Scientist: The target is a DUF1706 domain-containing protein from Lactobacillales, possibly just one domain, with this sequence: MKTYTDKAELVKEIKNSYQKYIDEFEEIPEELSDKQVENVDRTPSENLSYQLGWLSLLLDWETTEQQGLNVFTPAKGYKWNNLGGLYKSFYNEYGKLTLFEQKECLDKKVVDLCIWIVK

The starting nanobody, numbered sequentially rather than by an antibody scheme, is: QVQLVESGGGLVQAGGSLRLSCAASGNISGFDPMGWYRQTPGSQRELVATILVDDLDSAGNTNYVDSVKGRFTISGDNAKNTVYLQMSSLKPEDTAVYYCNLEAFIPRRLGEYDYWGQGTQVTVSS

The predicted pose of the binder on its target:
């Protein structure tokens, strides 16, 4: 069982993890957004889309639950035994964005998550 | 970096019970869903059970493959960063290597999407 002090440490760790993650994209130009990165099984755009999808769902679950509505996990129309289909839906939705737009959106979602944790 | 260590496997007679444990360490959040998968030689790894722990509480959304419903129970202990699989009414077809899994909802490193333990063997004799 975590306390408020544990929540502050959790937020600190999330921010540190995120910074390390997003720094890896600093040198990746937009023309390589859909290109396979050496020793990584997803493209830069697919990497960001995966994280955007999960963080968006997590925030949506919390908002839906606070409104007293039913939450469908992992997502409406998807089951835990077919996450591959869910990931493809993330790529389709967020792959329309540039890497810059994906990074901006992910920045905001990480901030929103951290705010939510400490409430 | 996240590490997962399974324990609790072994040999058991049909109808018996086992409790698997998965201790998680490293940069872990209460929002990363965890699960148990199993695999027999020559087959694909199959889902057994998942648990999603909402916020910092242990009251999570659980999910099971049909073949284990009513026999297996997944649970978590956030104080110990541990997920359990209680297996009851075991059948010979439950014989497999059982793997613990964590999906990386919280961004950590490029290319790190999921984490897996080393596996623990469960053998159910007829």
């Amino acid at each position: 069982m975590k306390t408020y002090t544990d929540k502050a440490e959790l937020v600190k760790e999330i921010k540190n993890s995120y910074q390390k993650y997003i720094d890896e994209f600093e040198e990746i130009p937009e023309e390589l957004s859909d290109k396979q990165v050496e020793n990584v099984d997803r493209t830069p755009s697919e990497n960001l889309s995966y994280q955007l999808g999960w963080l968006s769902l997590l925030l949506d679950w919390e908002t839906t639950e606070q409104q007293g509505l039913n939450v469908f996990t992992p997502a409406k129309g998807y089951k835990w035994n077919n996450l591959g289909g869910l990931y493809k839906s993330f790529y389709n939705e967020y792959g329309k964005l540039t890497l810059f737009e994906q990074k901006e959106c992910l920045d905001k979602k990480v901030v929103d998550l951290c705010i939510w944790i400490v409430k | 970096q996240v590490q997962l260590v399974e324990s609790g496997g072994g040999l058991v007679q049909a109808g018996g019970s086992l409790r698997l444990s998965c201790a998680a360490s490293g940069n872990i959040s209460g929002f990363d869903p965890m699960g148990w998968y199993r695999q027999t030689p020559g087959s694909q790894r199959e889902l057994v059970a998942t648990i999603l722990v909402d916020d910092l509480d242990s009251a999570g959304n659980t999910n099971y493959v049909d073949s284990v419903k009513g026999r297996f129970t997944i649970s978590g202990d956030n104080a110990k960063n541990t997920v359990y699989l209680q297996m009851s009414s075991l059948k010979p077809e439950d014989t497999a290597v059982y793997y613990c899994n964590l999906e990386a909802f919280i961004p950590r490193r490029l290319g790190e999407y999921d984490y897996w333990g080393q596996g623990t063997q469960v053998t159910v004799s007829s």

How does it sit on the target?

Colleague: It has no reliably predicted position. All structures and binding effects here are computed, and experiments would be needed to confirm them.

Scientist: What do p.Leu56Tyr in CDR2 and p.Glu103Asn in CDR3 do?

Colleague: The variant is a poorer predicted binder. Neither design settles on the target, so contacts cannot explain why. The start remains the baseline, our best design so far.

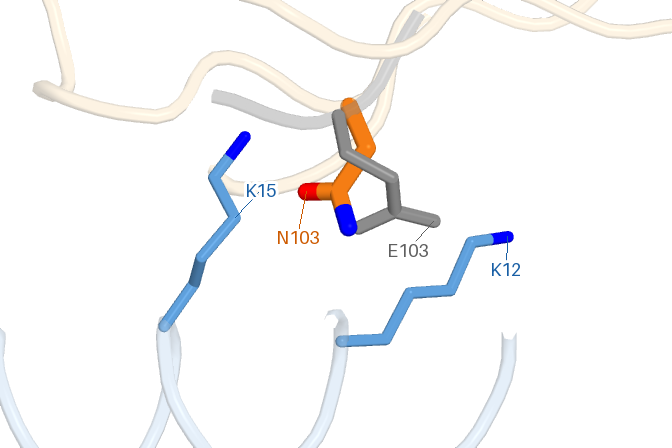
Replacement p.Glu103Asn near target Lys12 and Lys15, with the old binder overlaid on the new pose; old side chains are gray, new ones orange and target residues blue. The close-ups each come from a single predicted structure, whose polar contacts are dashed; the text follows the consensus of the predictions, so the two can differ.

Scientist: And p.Gly30Pro in CDR1?

Colleague: It is predicted to boost binding and becomes the baseline. A defined pose emerges, with Pro30 against target Leu10. Swapping flexible glycine for proline may stiffen the loop while adding a nonpolar surface.

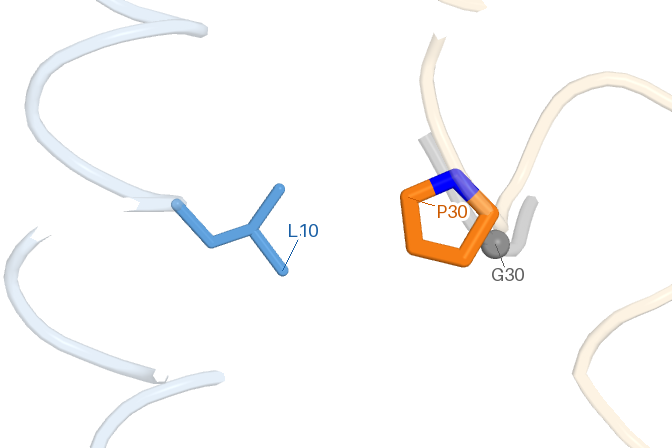
Replacement p.Gly30Pro with target Leu10.

Scientist: What about p.Pro107Arg with p.Arg108Thr, both in CDR3?

Colleague: They are predicted to destabilize the complex greatly, and the pose dissolves. Baseline Pro107 nestles among target Tyr18, Tyr21, Gln51 and Leu55, its backbone hydrogen-bonded to Ser17, while Arg108 only grazes the target. Long, charged arginine may suit proline's niche badly.

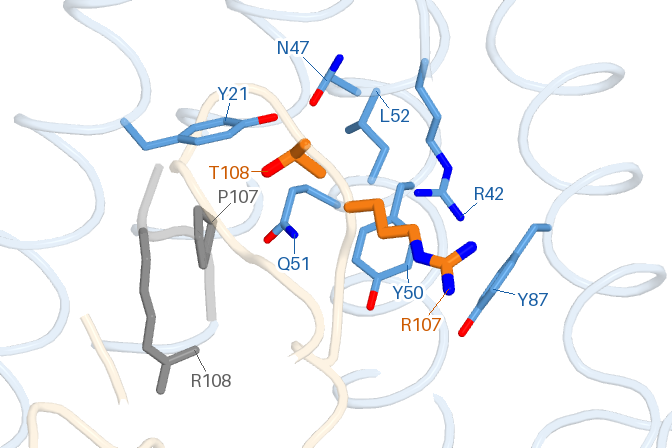
Replacements p.Pro107Arg and p.Arg108Thr overlaid on the earlier pose, near target Tyr21, Tyr50 and Gln51.

Scientist: Suppose p.Pro107Arg comes with p.Asp54Tyr in CDR2?

Colleague: That heavily underperforms in silico. Removing Asp54 should ease repulsion from target Glu62, yet no dependable pose remains. Suspicion falls on the recurring arginine.

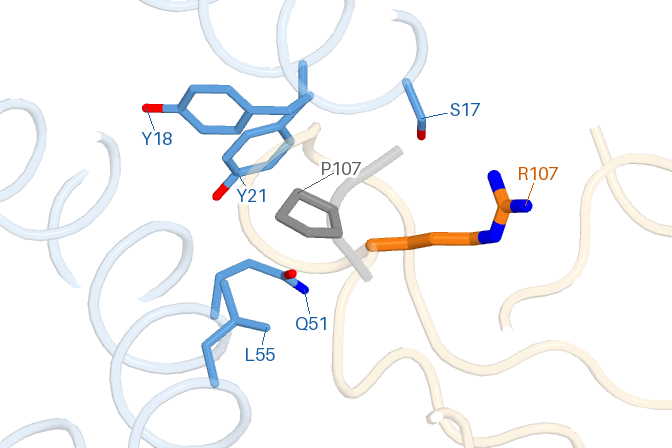
Replacement p.Pro107Arg overlaid on the earlier pose, among target Tyr18, Tyr21 and Leu55.

Scientist: How about p.Pro107Asn and p.Leu110Val in CDR3?

Colleague: This is a much poorer predicted binder, with no settled placement. Baseline Leu110 lies against target Glu24, Phe25 and Asn47. Valine may fall short of them, and asparagine lacks proline's nonpolar ring, so either could be responsible.

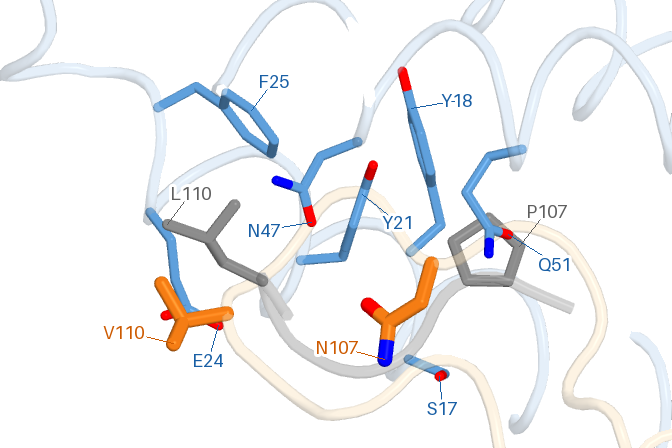
Replacements p.Pro107Asn and p.Leu110Val overlaid on the earlier pose, near target Tyr21, Glu24 and Phe25.

Scientist: And p.Val53Thr in CDR2 alongside p.Pro107Arg?

Colleague: The pair is predicted to diminish binding sharply, leaving the pose uncertain. Val53 has no lasting contact with the target, so losing Pro107 is the likelier cause.

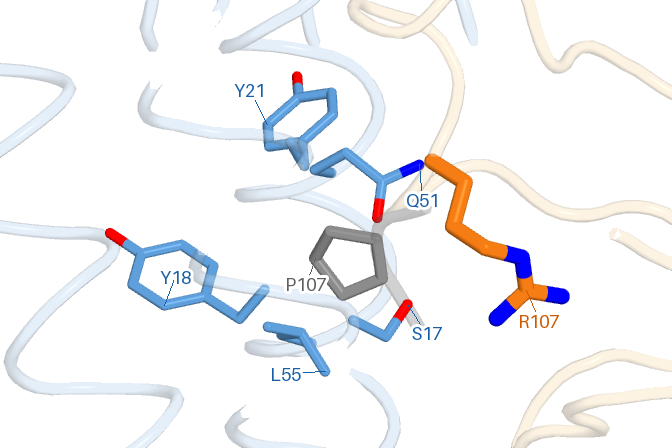
Replacement p.Pro107Arg overlaid on the earlier pose, beside target Ser17, Tyr21 and Gln51.

Scientist: What does p.Phe105Tyr in CDR3 do alone?

Colleague: It is predicted to destabilize the complex severely. Phe105 rests against target Trp54 and Trp61, and with tyrosine the binder finds no clear position. The only addition is a hydroxyl, which may be crowded or lack a hydrogen-bond partner in this hydrophobic patch.

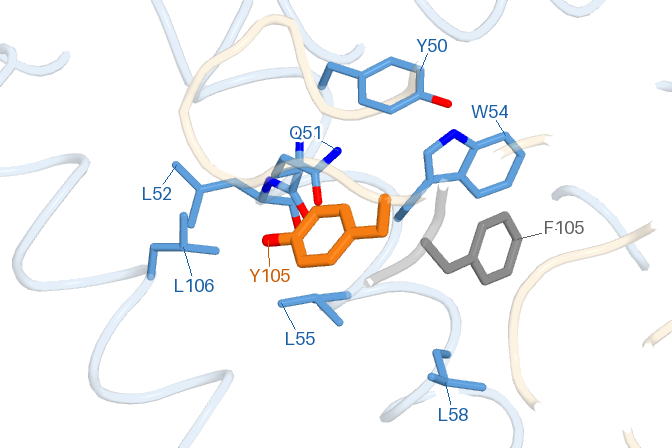
Replacement p.Phe105Tyr overlaid on the earlier pose, near target Trp54, Leu55 and Leu58.

Scientist: What about p.Leu52Ile in CDR2 with p.Pro107Ile?

Colleague: The variant badly underperforms in silico and loses its defined pose. Branching near the backbone could disturb how Leu52 meets target Trp61, or fit poorly in Pro107's niche. Both replacements stay nonpolar, so shape probably matters too.

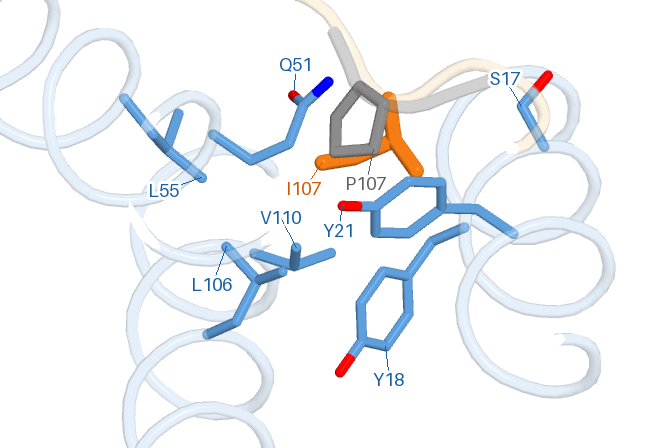
Replacement p.Pro107Ile with target Tyr18, Tyr21 and Leu55.

Scientist: And p.Pro33Ala in CDR1 with p.Phe105Asp?

Colleague: They are predicted to diminish binding drastically, and no trustworthy pose survives. Alanine offers less surface than Pro33 to target Trp80, while aspartate would put a charge beside target Trp54 and Trp61. The charge looks costlier, though the effects aren't separated.

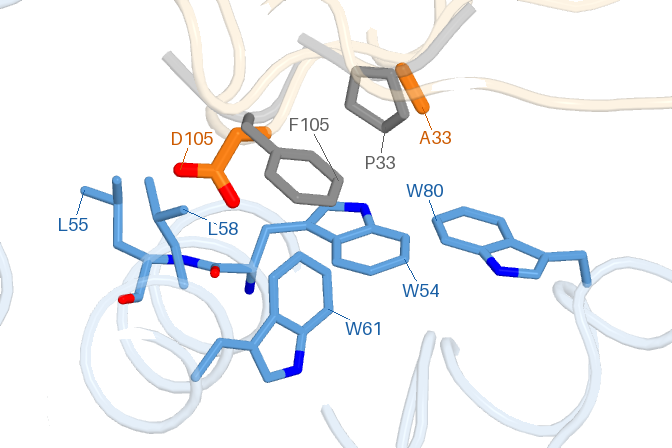
Replacements p.Pro33Ala and p.Phe105Asp overlaid on the earlier pose, with target Trp54, Trp61 and Trp80.

Scientist: How does p.Ala104Pro in CDR3 fare?

Colleague: It is a poorer predicted binder. The backbone hydrogen bond to target Gln51 persists, but the one from binder Gly111 to target Asn47 disappears. Proline's constraint may shift the loop farther along.

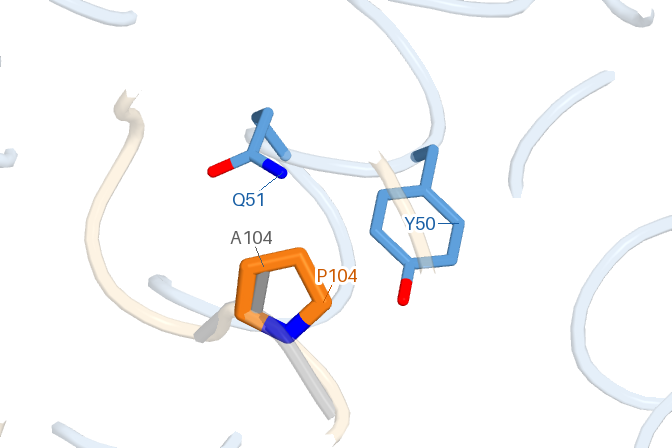
Replacement p.Ala104Pro with target Tyr50 and Gln51.

Scientist: What about p.Thr50Val in CDR2 with p.Phe105Ile?

Colleague: Together they are predicted to boost binding greatly, giving a new baseline. Val50 meets target Trp80 as threonine does, but without a hydroxyl, which may suit the ring better. Ile105 stays nonpolar and keeps target Trp54, though it loosens from Trp61. Binder Leu52 gains contact with Trp80, Asp54 touches target Glu62, and the Leu47 backbone bonds to target Asn81, while binder Asn27 loses its hydrogen bond to target Ser17. Neither replacement can take sole credit.

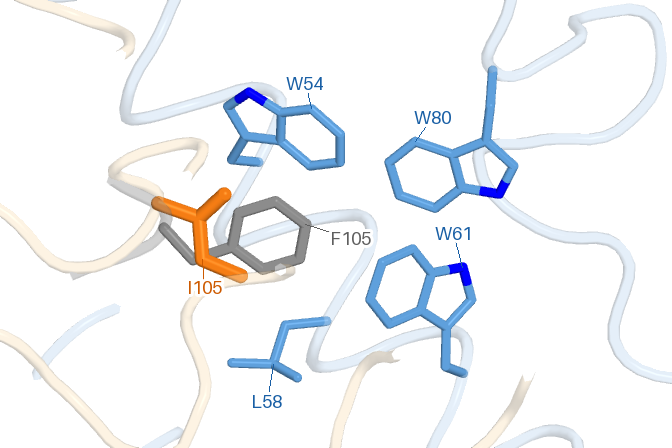
Replacement p.Phe105Ile with target Trp54, Leu58, Trp61 and Trp80.

Scientist: On that baseline, what do p.Pro107Arg and p.Leu110Met do?

Colleague: They make a far poorer predicted binder, without a reliable pose. Methionine is a mild change from leucine beside target Phe25, so arginine in Pro107's niche is again the suspect.

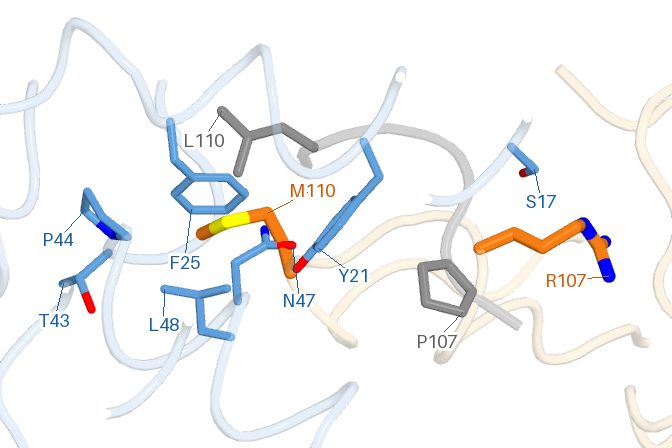
Replacements p.Pro107Arg and p.Leu110Met overlaid on the earlier pose, near target Tyr21, Phe25 and Asn47.

Scientist: And p.Ile105Phe with p.Pro107Arg?

Colleague: These are predicted to destabilize the complex strongly, and the placement becomes uncertain. Phenylalanine already fits beside target Trp54 in an earlier baseline, which points to the arginine.

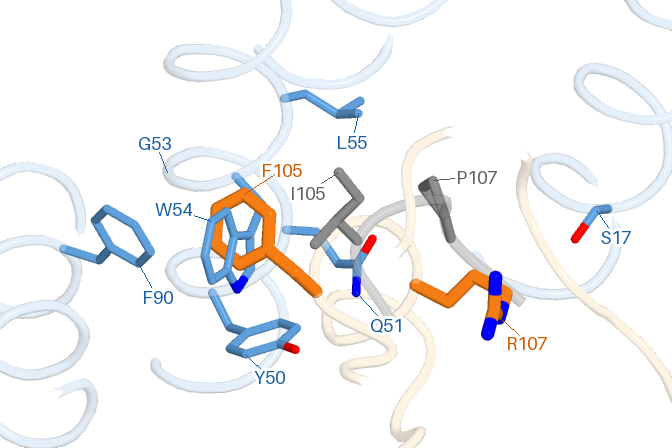
Replacements p.Ile105Phe and p.Pro107Arg overlaid on the earlier pose, near target Ser17, Gln51 and Trp54.

Scientist: What about p.Leu110Met with p.Tyr113Phe, also in CDR3?

Colleague: This variant outperforms in silico and becomes the baseline. Met110 keeps leucine's contacts, including the backbone bond to target Glu24, and reaches target Ile28 and Val40, plausibly through its longer, flexible chain. Phe113 retains target Arg42, Asn47 and Tyr50 and adds Asp41, so the hydroxyl seems dispensable. Binder Phe31 gains target Ile14, while Ala104 loses a backbone bond to target Tyr50. Either replacement could supply the gain.

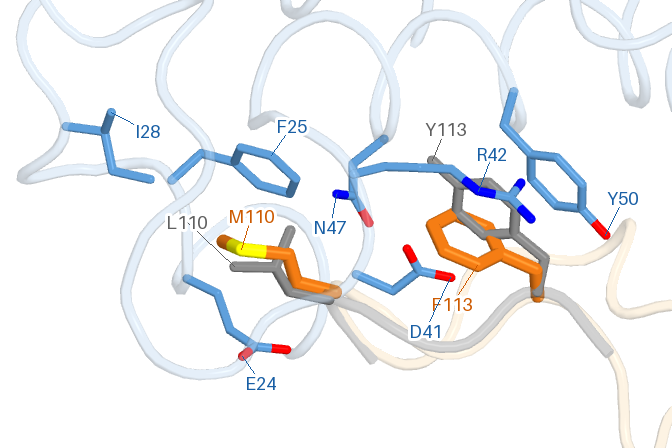
Replacements p.Leu110Met and p.Tyr113Phe with target Phe25, Ile28, Asp41 and Tyr50.

Scientist: How do p.Asp54Tyr and p.Ile105Phe fare together?

Colleague: They are predicted to stabilize the complex, and both carry forward. In the baseline, Asp54 sits against target Glu65, acid beside acid. Tyr54 removes that repulsion, hydrogen-bonds to Glu65 and also lies against target Trp61, Glu62 and Val71. Phe105 holds target Trp54 and Trp61 but gives up isoleucine's contact with Leu58. Binder Phe31 trades target Leu10 for Leu113. Tyrosine looks the likelier contributor, though it isn't tested alone.

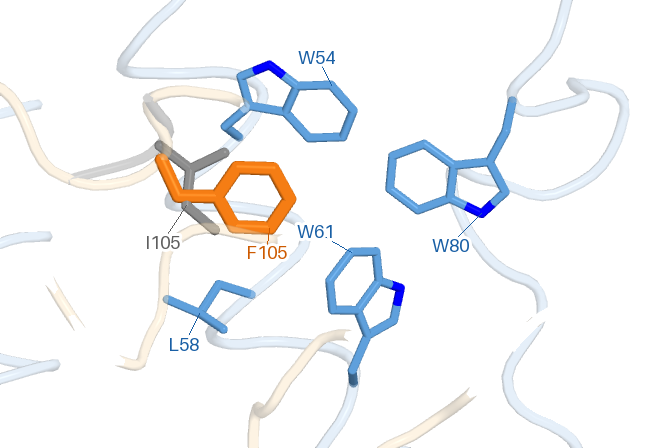
Replacement p.Ile105Phe with target Trp54, Leu58, Trp61 and Trp80.

Scientist: And p.Arg109Asn in CDR3?

Colleague: It is predicted to diminish binding. Arg109 merely brushes target Tyr21 and Glu24, whereas asparagine hydrogen-bonds to Glu24. However, binder Met110 loses target Asn47, and Phe113 loses target Asp41. The new bond may pull the loop out of place, and arginine's charge may suit this acidic neighborhood.

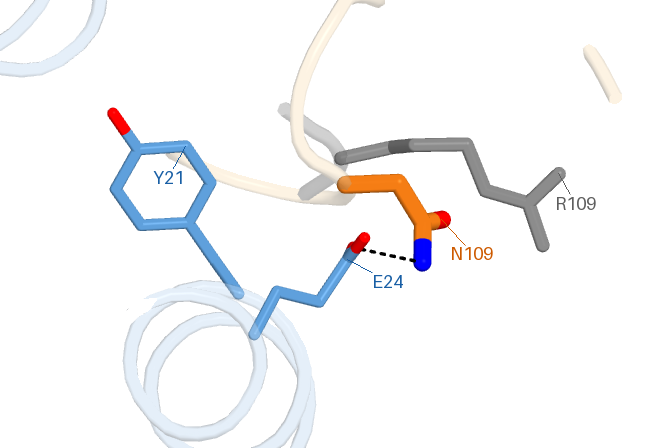
Replacement p.Arg109Asn with target Tyr21 and Glu24.

Scientist: What about p.Pro33Gly with p.Pro107Ser?

Colleague: The variant underperforms in silico, though it keeps a pose. Gly33 lets go of target Trp80. Ser107 touches target Tyr21 and hydrogen-bonds to Gln51, but loses Ser17, Tyr18 and Leu55. Binder Asn27, Ala104 and Ile106 also shed contacts, and new ones near the target's N-terminus apparently don't compensate. Small serine may fit where larger residues struggle, although the baseline differs too.

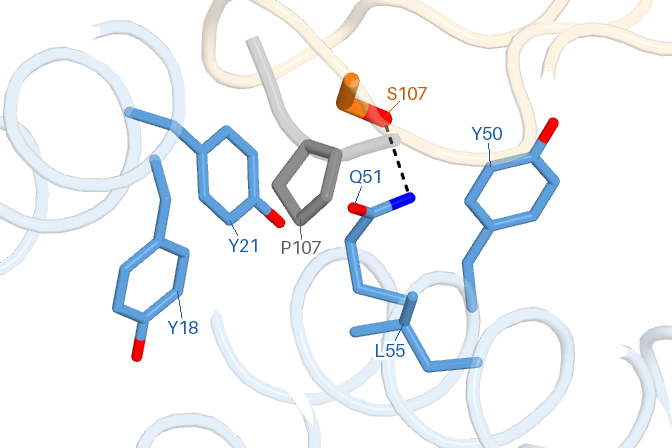
Replacement p.Pro107Ser with target Tyr18, Tyr21, Gln51 and Leu55.

Scientist: Which design comes out best overall?

Colleague: The one carrying p.Gly30Pro, p.Thr50Val, p.Asp54Tyr, p.Leu110Met and p.Tyr113Phe, with Phe105 restored. It is a far better predicted binder than the start, with a confidently modelled interface. Its sequence is: QVQLVESGGGLVQAGGSLRLSCAASGNISPFDPMGWYRQTPGSQRELVAVILVYDLDSAGNTNYVDSVKGRFTISGDNAKNTVYLQMSSLKPEDTAVYYCNLEAFIPRRMGEFDYWGQGTQVTVSS

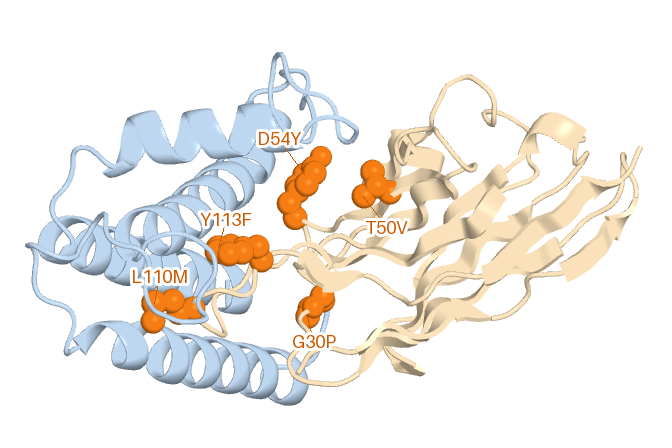
The final complex, with the target pale blue, the binder pale orange and side chains differing from the start as orange spheres.

Scientist: So what does this target want from a binder?

Colleague: The predictions favor nonpolar side chains fitted to its helices. In CDR3, that means Pro107 among target Tyr18, Tyr21 and Leu55, phenylalanine or isoleucine at 105 against target Trp54, Met110 toward target Phe25 and Ile28, and Phe113 beside target Tyr50. Binder Glu103 adds hydrogen bonds to target Tyr50 and Tyr87.

In CDR1, they favor Pro30 against target Leu10, with Phe31 covering target Ile14, Leu58, Leu113, Trp116 and Ile117. Binder Pro33, Leu47, Val50 and Leu52 gather around target Trp80, and neutral Tyr54 suits the acidic edge at target Glu62 and Glu65.

They disfavor a hydroxyl or negative charge at binder position 105, proline at 104 and asparagine at 109. Every variant that replaces Pro107 also fares worse, though always with another replacement present, so that proline is best kept.